The target is a DUF4351 domain-containing protein from Nocardia.

Target sequence: MEKSPNATNDLFSLFTYISKVSETNARNLGRVVDQLGPLAKEIAITTAEQLRAEGEAKTLLRQLALKFGPLPDEVVDRIHAGDSAELETWAERVLTATTLDEFFA

Starting nanobody, numbered sequentially along the chain: QVQLQESGGGLVQAGGSLRLSCAASGSISRGSRMGWYRQAPGKEREFVATINGYGRAKYADSVKGRFTISRDNAKNTVYLQMNSLKPEDTAVYYCAVSGRSYTGRRYYFDYWGQGTQVTVSS

All structures and outcomes described here are computed, and none has been measured.

## Round 1: R30K/Y107L

Binder Arg30 in CDR1 forms a salt bridge with target Glu74, while Tyr107 in CDR3 has no stable contact. R30K/Y107L is predicted to leave the binder about as potent as the starting design, which remains the incumbent. Lys30 keeps the bridge, as its positive charge allows. The binder repositions, and Leu107 meets target Thr46 while binder Thr103 leaves target Gly82, changes that may offset each other.

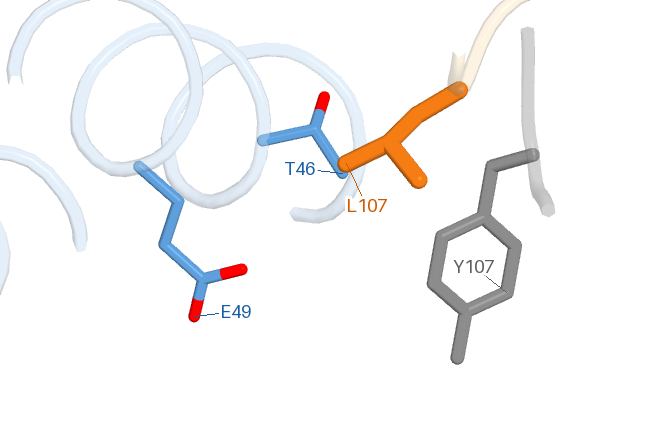
Y107L near target Thr46 and Glu49, with the old side chain gray, the new one orange and target residues blue. These views use one predicted model apiece and draw its polar contacts as dashes; the text follows the consensus of the predictions, so the two can differ.

## Round 2: Y54W/Y108M

Binder Tyr54 in CDR2 lies against target Glu74, Asp77, Arg78 and Ala81 and hydrogen-bonds to Asp77. Tyr108 in CDR3 contacts target Asn9 and Phe12. Modelled engagement intensifies with Y54W/Y108M, which becomes the incumbent.

In an altered pose, Trp54 rests on Asp77, Arg78 and Ala81 and hydrogen-bonds to Glu74. Met108 only grazes Asn9, and binder Thr103 leaves target Gly82. The larger indole ring may cover this helical patch better, although the round does not separate the two edits.

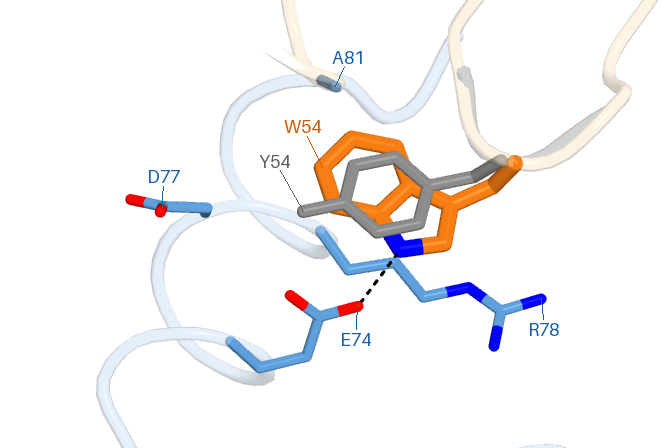
Y54W beside target Glu74, Asp77, Arg78 and Ala81.

## Round 3: Y107Q/F109Y

Neither Tyr107 nor Phe109 in the binder's CDR3 has a persistent target contact. Swapped into the incumbent, Y107Q/F109Y makes little difference to predicted binding and is not kept. The binder moves, but neither replacement engages the target, which probably explains the neutral result.

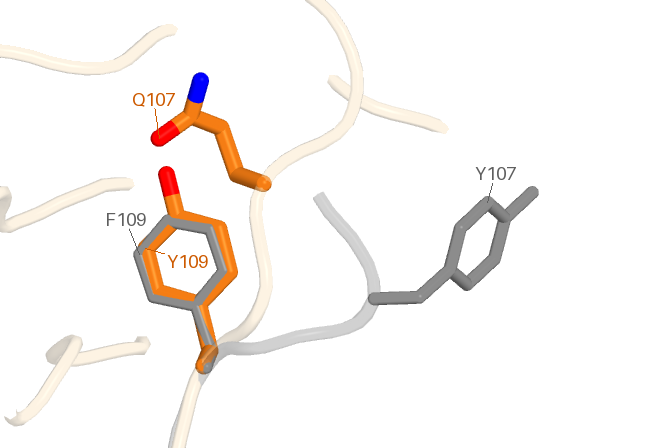
Y107Q/F109Y, with no target residue close enough to be drawn.

## Round 4: K58H

Binder Lys58 in CDR2 rests against Asp83 in a target loop. In predicted binding, K58H is superior to the incumbent and replaces it. The pose adjusts, and His58 keeps the contact while adding a hydrogen bond to Asp83. A compact imidazole may hold a donor toward the carboxylate more steadily than a flexible lysine does.

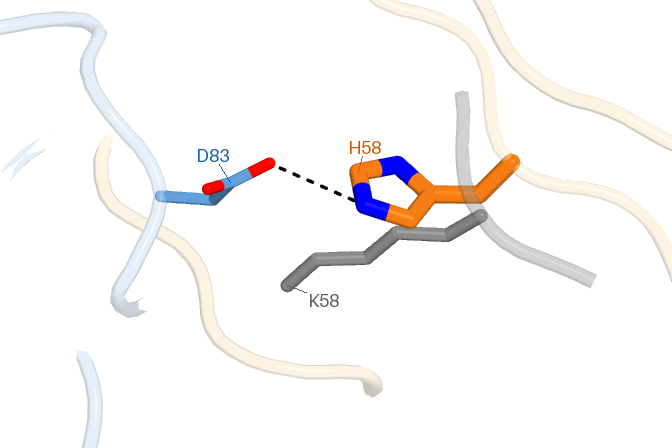
K58H beside target Asp83.

## Round 5: S101G/T103H

In the binder's CDR3, Ser101 brushes target Ala81 and Thr103 brushes target Gly82. S101G/T103H is predicted to bind more tightly than the incumbent, and both edits carry forward.

The binder resettles, and the backbones of Gly101 and His103 both hydrogen-bond to target Gln50. His103 also nestles against target Gln50, Ala53, Glu54 and His80 and hydrogen-bonds to the backbone of His80 and Gly82. Elsewhere, binder Tyr107 gains a hydrogen bond to target Glu42, the binder's Phe109 backbone bonds to target Asn9, and binder Trp112 reaches target Pro5. Glycine may let the loop bend so that histidine can span two target helices, but neither edit is tested alone.

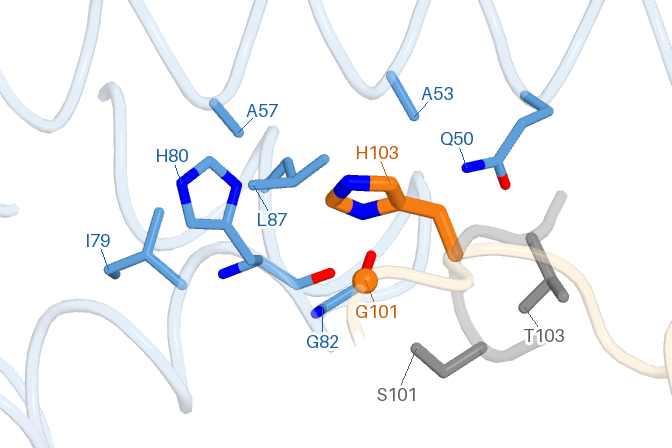
S101G/T103H among target Gln50, Ala53, His80 and Gly82.

## Round 6: G31Q

Binder Gly31 in CDR1 makes slight contact with target Ala81. G31Q is predicted to render the binder far less potent and is discarded. The variant cannot be placed reliably on the target. Glutamine may crowd the helix near Ala81, or the loop may need a backbone shape that only glycine adopts easily.

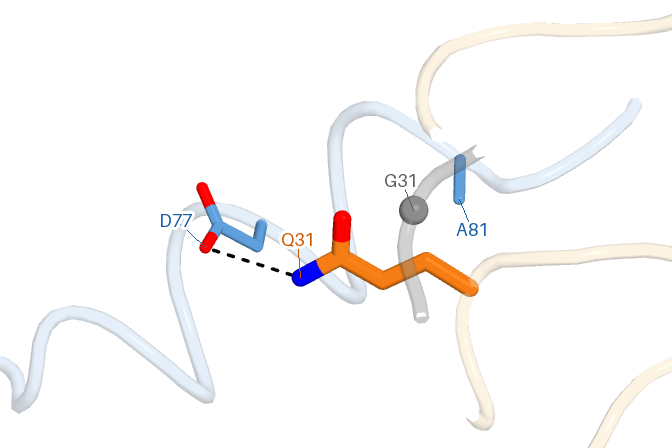
G31Q near target Asp77 and Ala81.

## Round 7: H58E/H103T

Binder His58 hydrogen-bonds to target Asp83, and binder His103 links target Gln50 with the backbone of His80 and Gly82. With H58E/H103T, computed engagement fades sharply, so the incumbent stays. No dependable bound structure emerges. Glutamate would face the like-charged Asp83, and threonine is probably too short to replace the histidine ring, so either edit or both could be responsible.

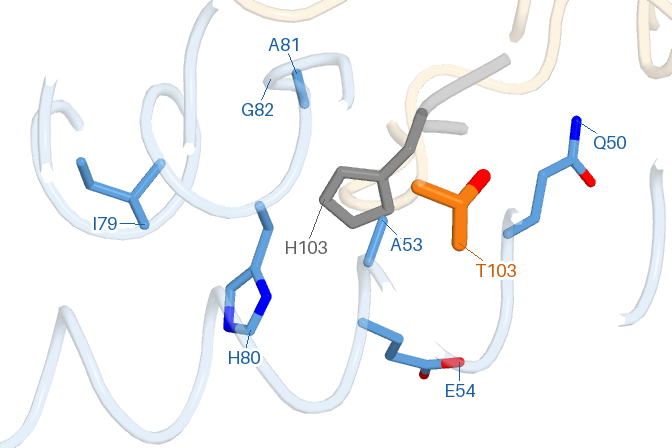
H103T near target Gln50, Ala53, Glu54, His80 and Gly82.

## Round 8: R100F/H103M

In the binder's CDR3, Arg100 forms a salt bridge with target Asp77, and His103 holds its network around target Gln50, His80 and Gly82. Introducing R100F/H103M impairs predicted binding, and the pair is dropped.

Phe100 lies against Asp77 and His80 but offers no charge. Met103 contacts target Asp83 and makes a backbone-to-backbone hydrogen bond with target Ala81. In the rearranged complex, binder Tyr102 gains contacts with target Ala53, Asp83 and Ser84. However, binder Arg56, Gly101 and Phe109 lose their links to target Glu86, Gln50 and Asn9, respectively. The new packing apparently does not repay the lost polar interactions.

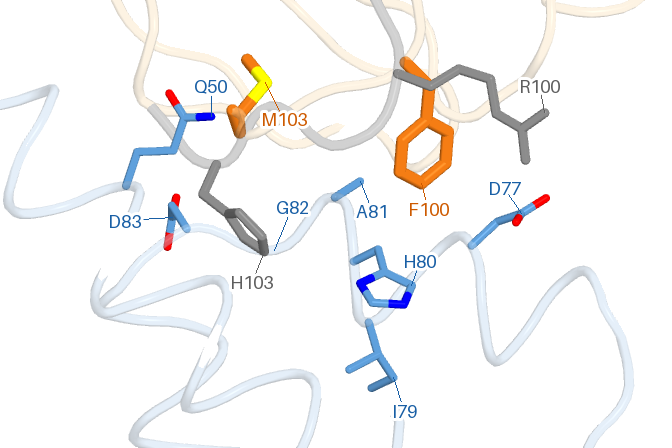
R100F/H103M near target Gln50, Asp77, His80, Ala81 and Asp83.

## Round 9: Y102R/H103T

Binder Tyr102 leans on target Gln50, next to the extensively bonded His103. Y102R/H103T is expected to leave the binder inferior to the incumbent and is not retained.

The binder reorients, with Arg102 against target His80 and Thr103 only skimming Gln50 and Glu54. Binder Gly101, Phe109 and Trp112 lose their holds on target Gln50, Asn9 and Pro5, respectively. Every variant that removes His103 fares worse, which suggests that it anchors the loop, although each carries a second edit.

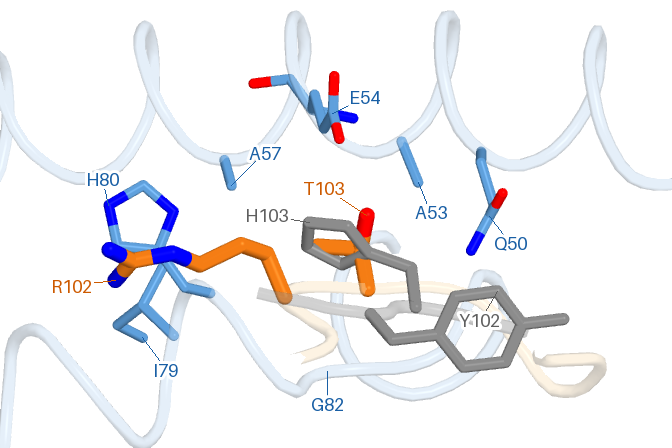
Y102R/H103T near target Gln50, Ala53, Glu54 and His80.

## Round 10: W54H

Binder Trp54 covers target Glu74, Asp77, Arg78 and Ala81 and hydrogen-bonds to Glu74. The W54H variant is predicted to bind far more loosely than the incumbent and is set aside. Its position on the target is uncertain. Histidine retains a ring nitrogen that can donate a hydrogen bond, but it likely lacks the reach and surface of indole.

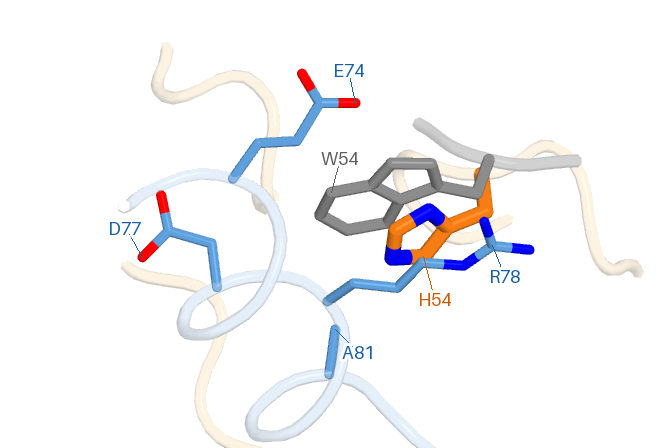
W54H overlaid on the incumbent's pose beside target Glu74, Asp77, Arg78 and Ala81.

## Round 11: W54Y

This edit restores the starting tyrosine where binder Trp54 spans target Glu74, Asp77, Arg78 and Ala81. W54Y is predicted to render the binder much less potent, so Trp54 stays.

Tyr54 contacts only Arg78 and Ala81. Binder Tyr107, Phe109 and Trp112 also lose their links to target Glu42, Asn9 and Pro5, respectively. This single edit shows that tryptophan matters in the current design, perhaps because it steadies the orientation on which distant contacts depend.

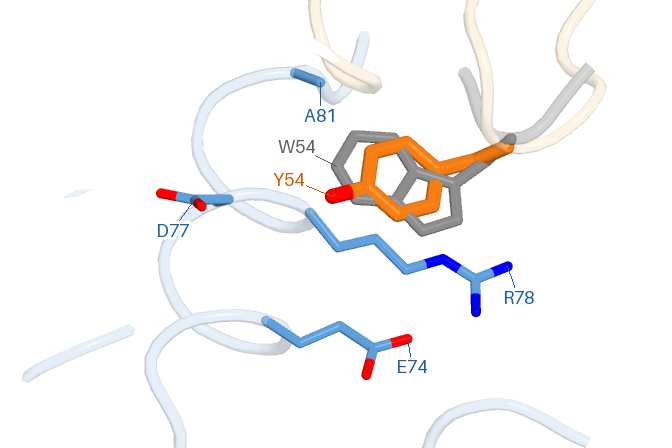
W54Y beside target Glu74, Asp77, Arg78 and Ala81.

## Round 12: R33W

Binder Arg33 in CDR1 has only a glancing contact with target Ala81. The R33W variant's modelled engagement weakens, and the incumbent stands. Trp33 hydrogen-bonds to the Ala81 backbone, but binder Arg56 loses its bridge to target Glu86 and binder Tyr107 its bond to target Glu42. The bulky ring may disturb the fit, and the edit removes a positive charge near an acidic surface.

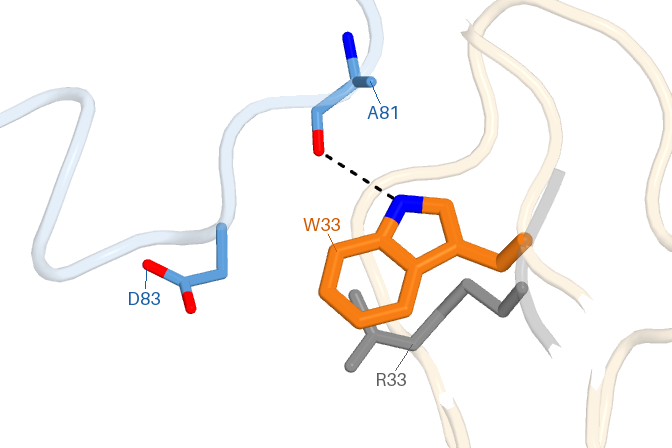
R33W near target Ala81 and Asp83.

## Round 13: Y107W

Binder Tyr107 now contacts target Thr8, Glu42 and Thr46 and hydrogen-bonds to Glu42. Placed in the incumbent, Y107W reduces predicted binding and is not adopted. Trp107 finds no lasting contact, and binder His103 loses its backbone bond to target Gln50. Tyrosine's size and hydroxyl seem to suit this site. Leucine and glutamine were probably tolerated earlier because the position was not yet engaged.

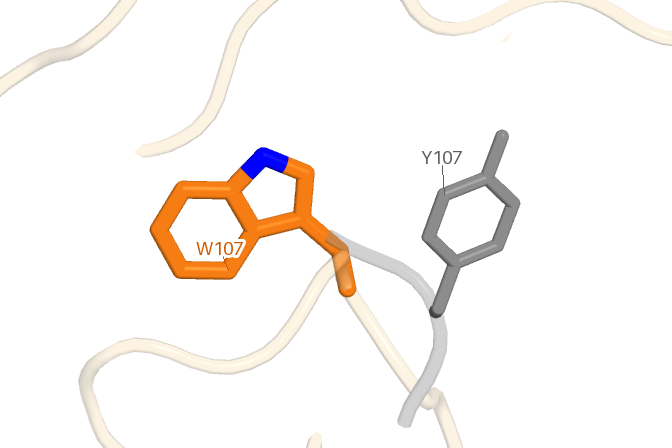
Y107W, with no target residue close enough to be drawn.

## Round 14: R105Y/D110S

In the binder's CDR3, Arg105 no longer has a consistent target contact, and Asp110 just reaches target Asn9. In computed binding, R105Y/D110S makes the binder superior to the incumbent, and both edits are kept. Neither new residue engages the target steadily, so the contacts do not explain the gain or show which edit supplies it.

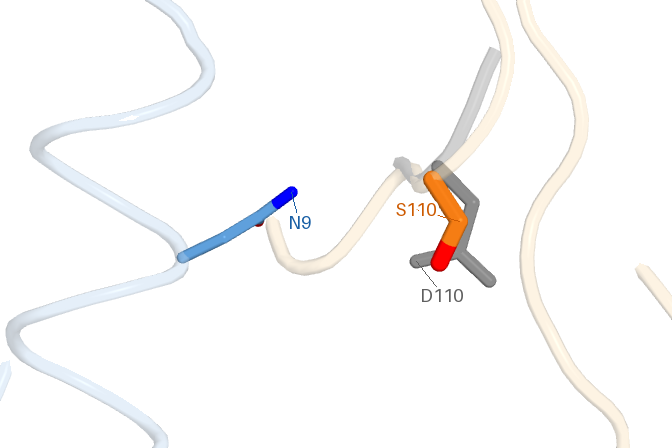
D110S near target Asn9.

## Round 15: W54N

Binder Trp54 still lies across target Glu74, Asp77, Arg78 and Ala81, hydrogen-bonded to Glu74. W54N is expected to bind much more loosely than the incumbent and is discarded. No trustworthy placement results. Asparagine can donate a hydrogen bond but covers little surface. Together with the histidine and tyrosine results, this suggests that the site needs both the breadth of indole and its well-placed donor.

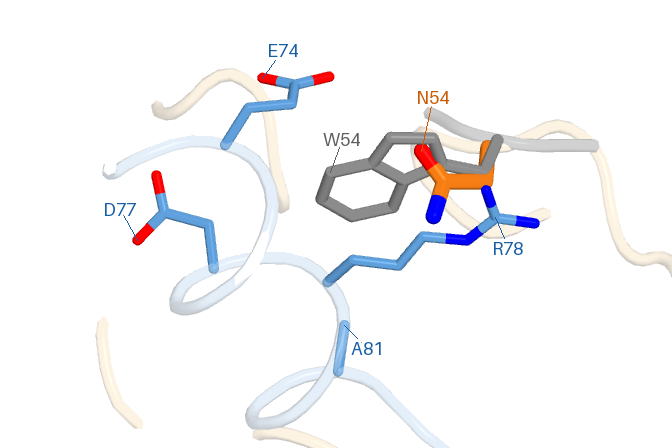
W54N overlaid on the incumbent's pose beside target Glu74, Asp77, Arg78 and Ala81.

## Round 16: R56E/G101K

Binder Arg56 in CDR2 forms salt bridges with target Asp83 and Glu86, and the binder's Gly101 backbone bonds to target Gln50. R56E/G101K is predicted to render the binder far less potent and is not carried forward. The bound arrangement is unresolved. Glutamate would turn attraction to two carboxylates into repulsion, and lysine may crowd or strain CDR3, but their contributions cannot be separated.

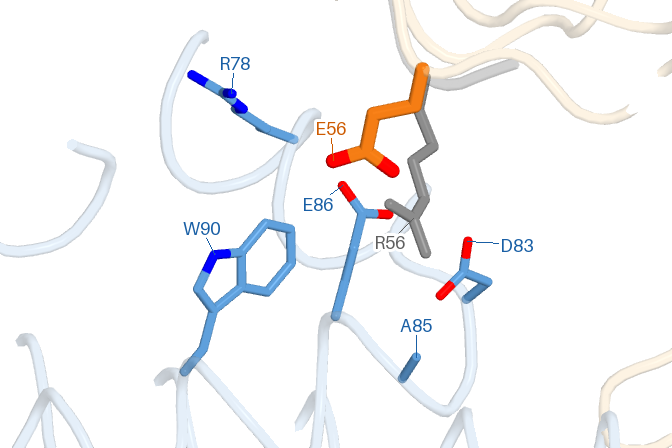
R56E overlaid on the incumbent's pose near target Arg78, Asp83 and Glu86.

## Round 17: F109T

Binder Phe109 in CDR3 lightly contacts target Asn9. With F109T, predicted engagement fades, and the incumbent is retained.

Thr109 has no regular target contact, and the binder changes position. Its Arg100 trades the bridge to target Asp77 for packing against His80 and Ala81, and its Tyr107 gains a hydrogen bond to target Thr46. Binder Gly101 and His103 both lose their backbone bonds to target Gln50. The aromatic ring may support the loop's shape, consistent with the tolerance of tyrosine in round 3.

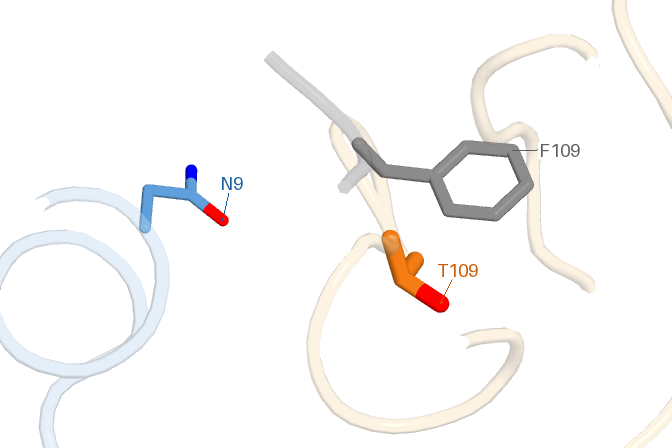
F109T near target Asn9.

## The resulting design

The best design is the round 14 variant, which carries Y54W/K58H/S101G/T103H/R105Y/Y108M/D110S. It is predicted to bind far better than the starting nanobody, with a confidently modelled interface.

Final sequence: QVQLQESGGGLVQAGGSLRLSCAASGSISRGSRMGWYRQAPGKEREFVATINGWGRAHYADSVKGRFTISRDNAKNTVYLQMNSLKPEDTAVYYCAVSGRGYHGYRYMFSYWGQGTQVTVSS

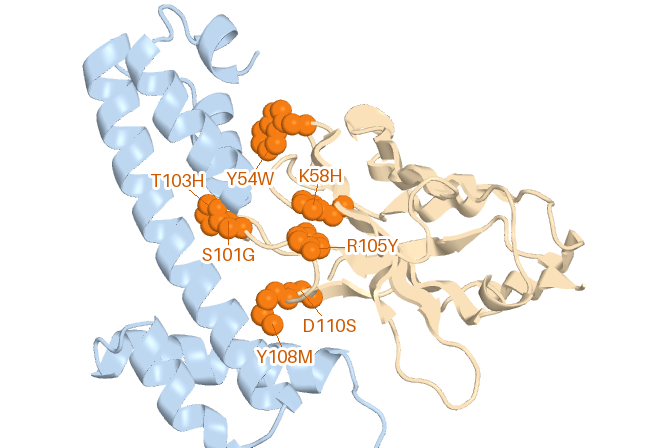
The whole final complex, with the target pale blue, the binder pale orange and side chains that differ from the start as orange spheres.

## What the predictions favor

The predictions favor tryptophan at binder position 54, covering target Glu74, Asp77, Arg78 and Ala81 and hydrogen-bonding to Glu74. Around it, the acidic surface suits cations and hydrogen-bond donors. Binder Arg30 (or lysine) pairs with target Glu74, Arg100 with Asp77, Arg56 with Asp83 and Glu86, and His58 with Asp83.

In the binder's CDR3, they favor Gly101 with His103. Both backbones bond to target Gln50, and the histidine also reaches the target backbone at His80 and Gly82. Binder Tyr107 extends the interface to target Thr8, Glu42, Ile43 and Thr46, while Met108 rests on target Phe12. An aromatic residue at binder position 109 appears useful despite little direct contact, and the Tyr105/Ser110 pair helps for reasons that remain unclear.

The predictions disfavor smaller side chains at binder position 54, glutamine in place of Gly31, tryptophan at 33 or 107, and threonine at 109. On the weaker evidence of paired edits, they also argue against replacing His103 or placing acidic residues at 56 or 58, opposite the target's carboxylates.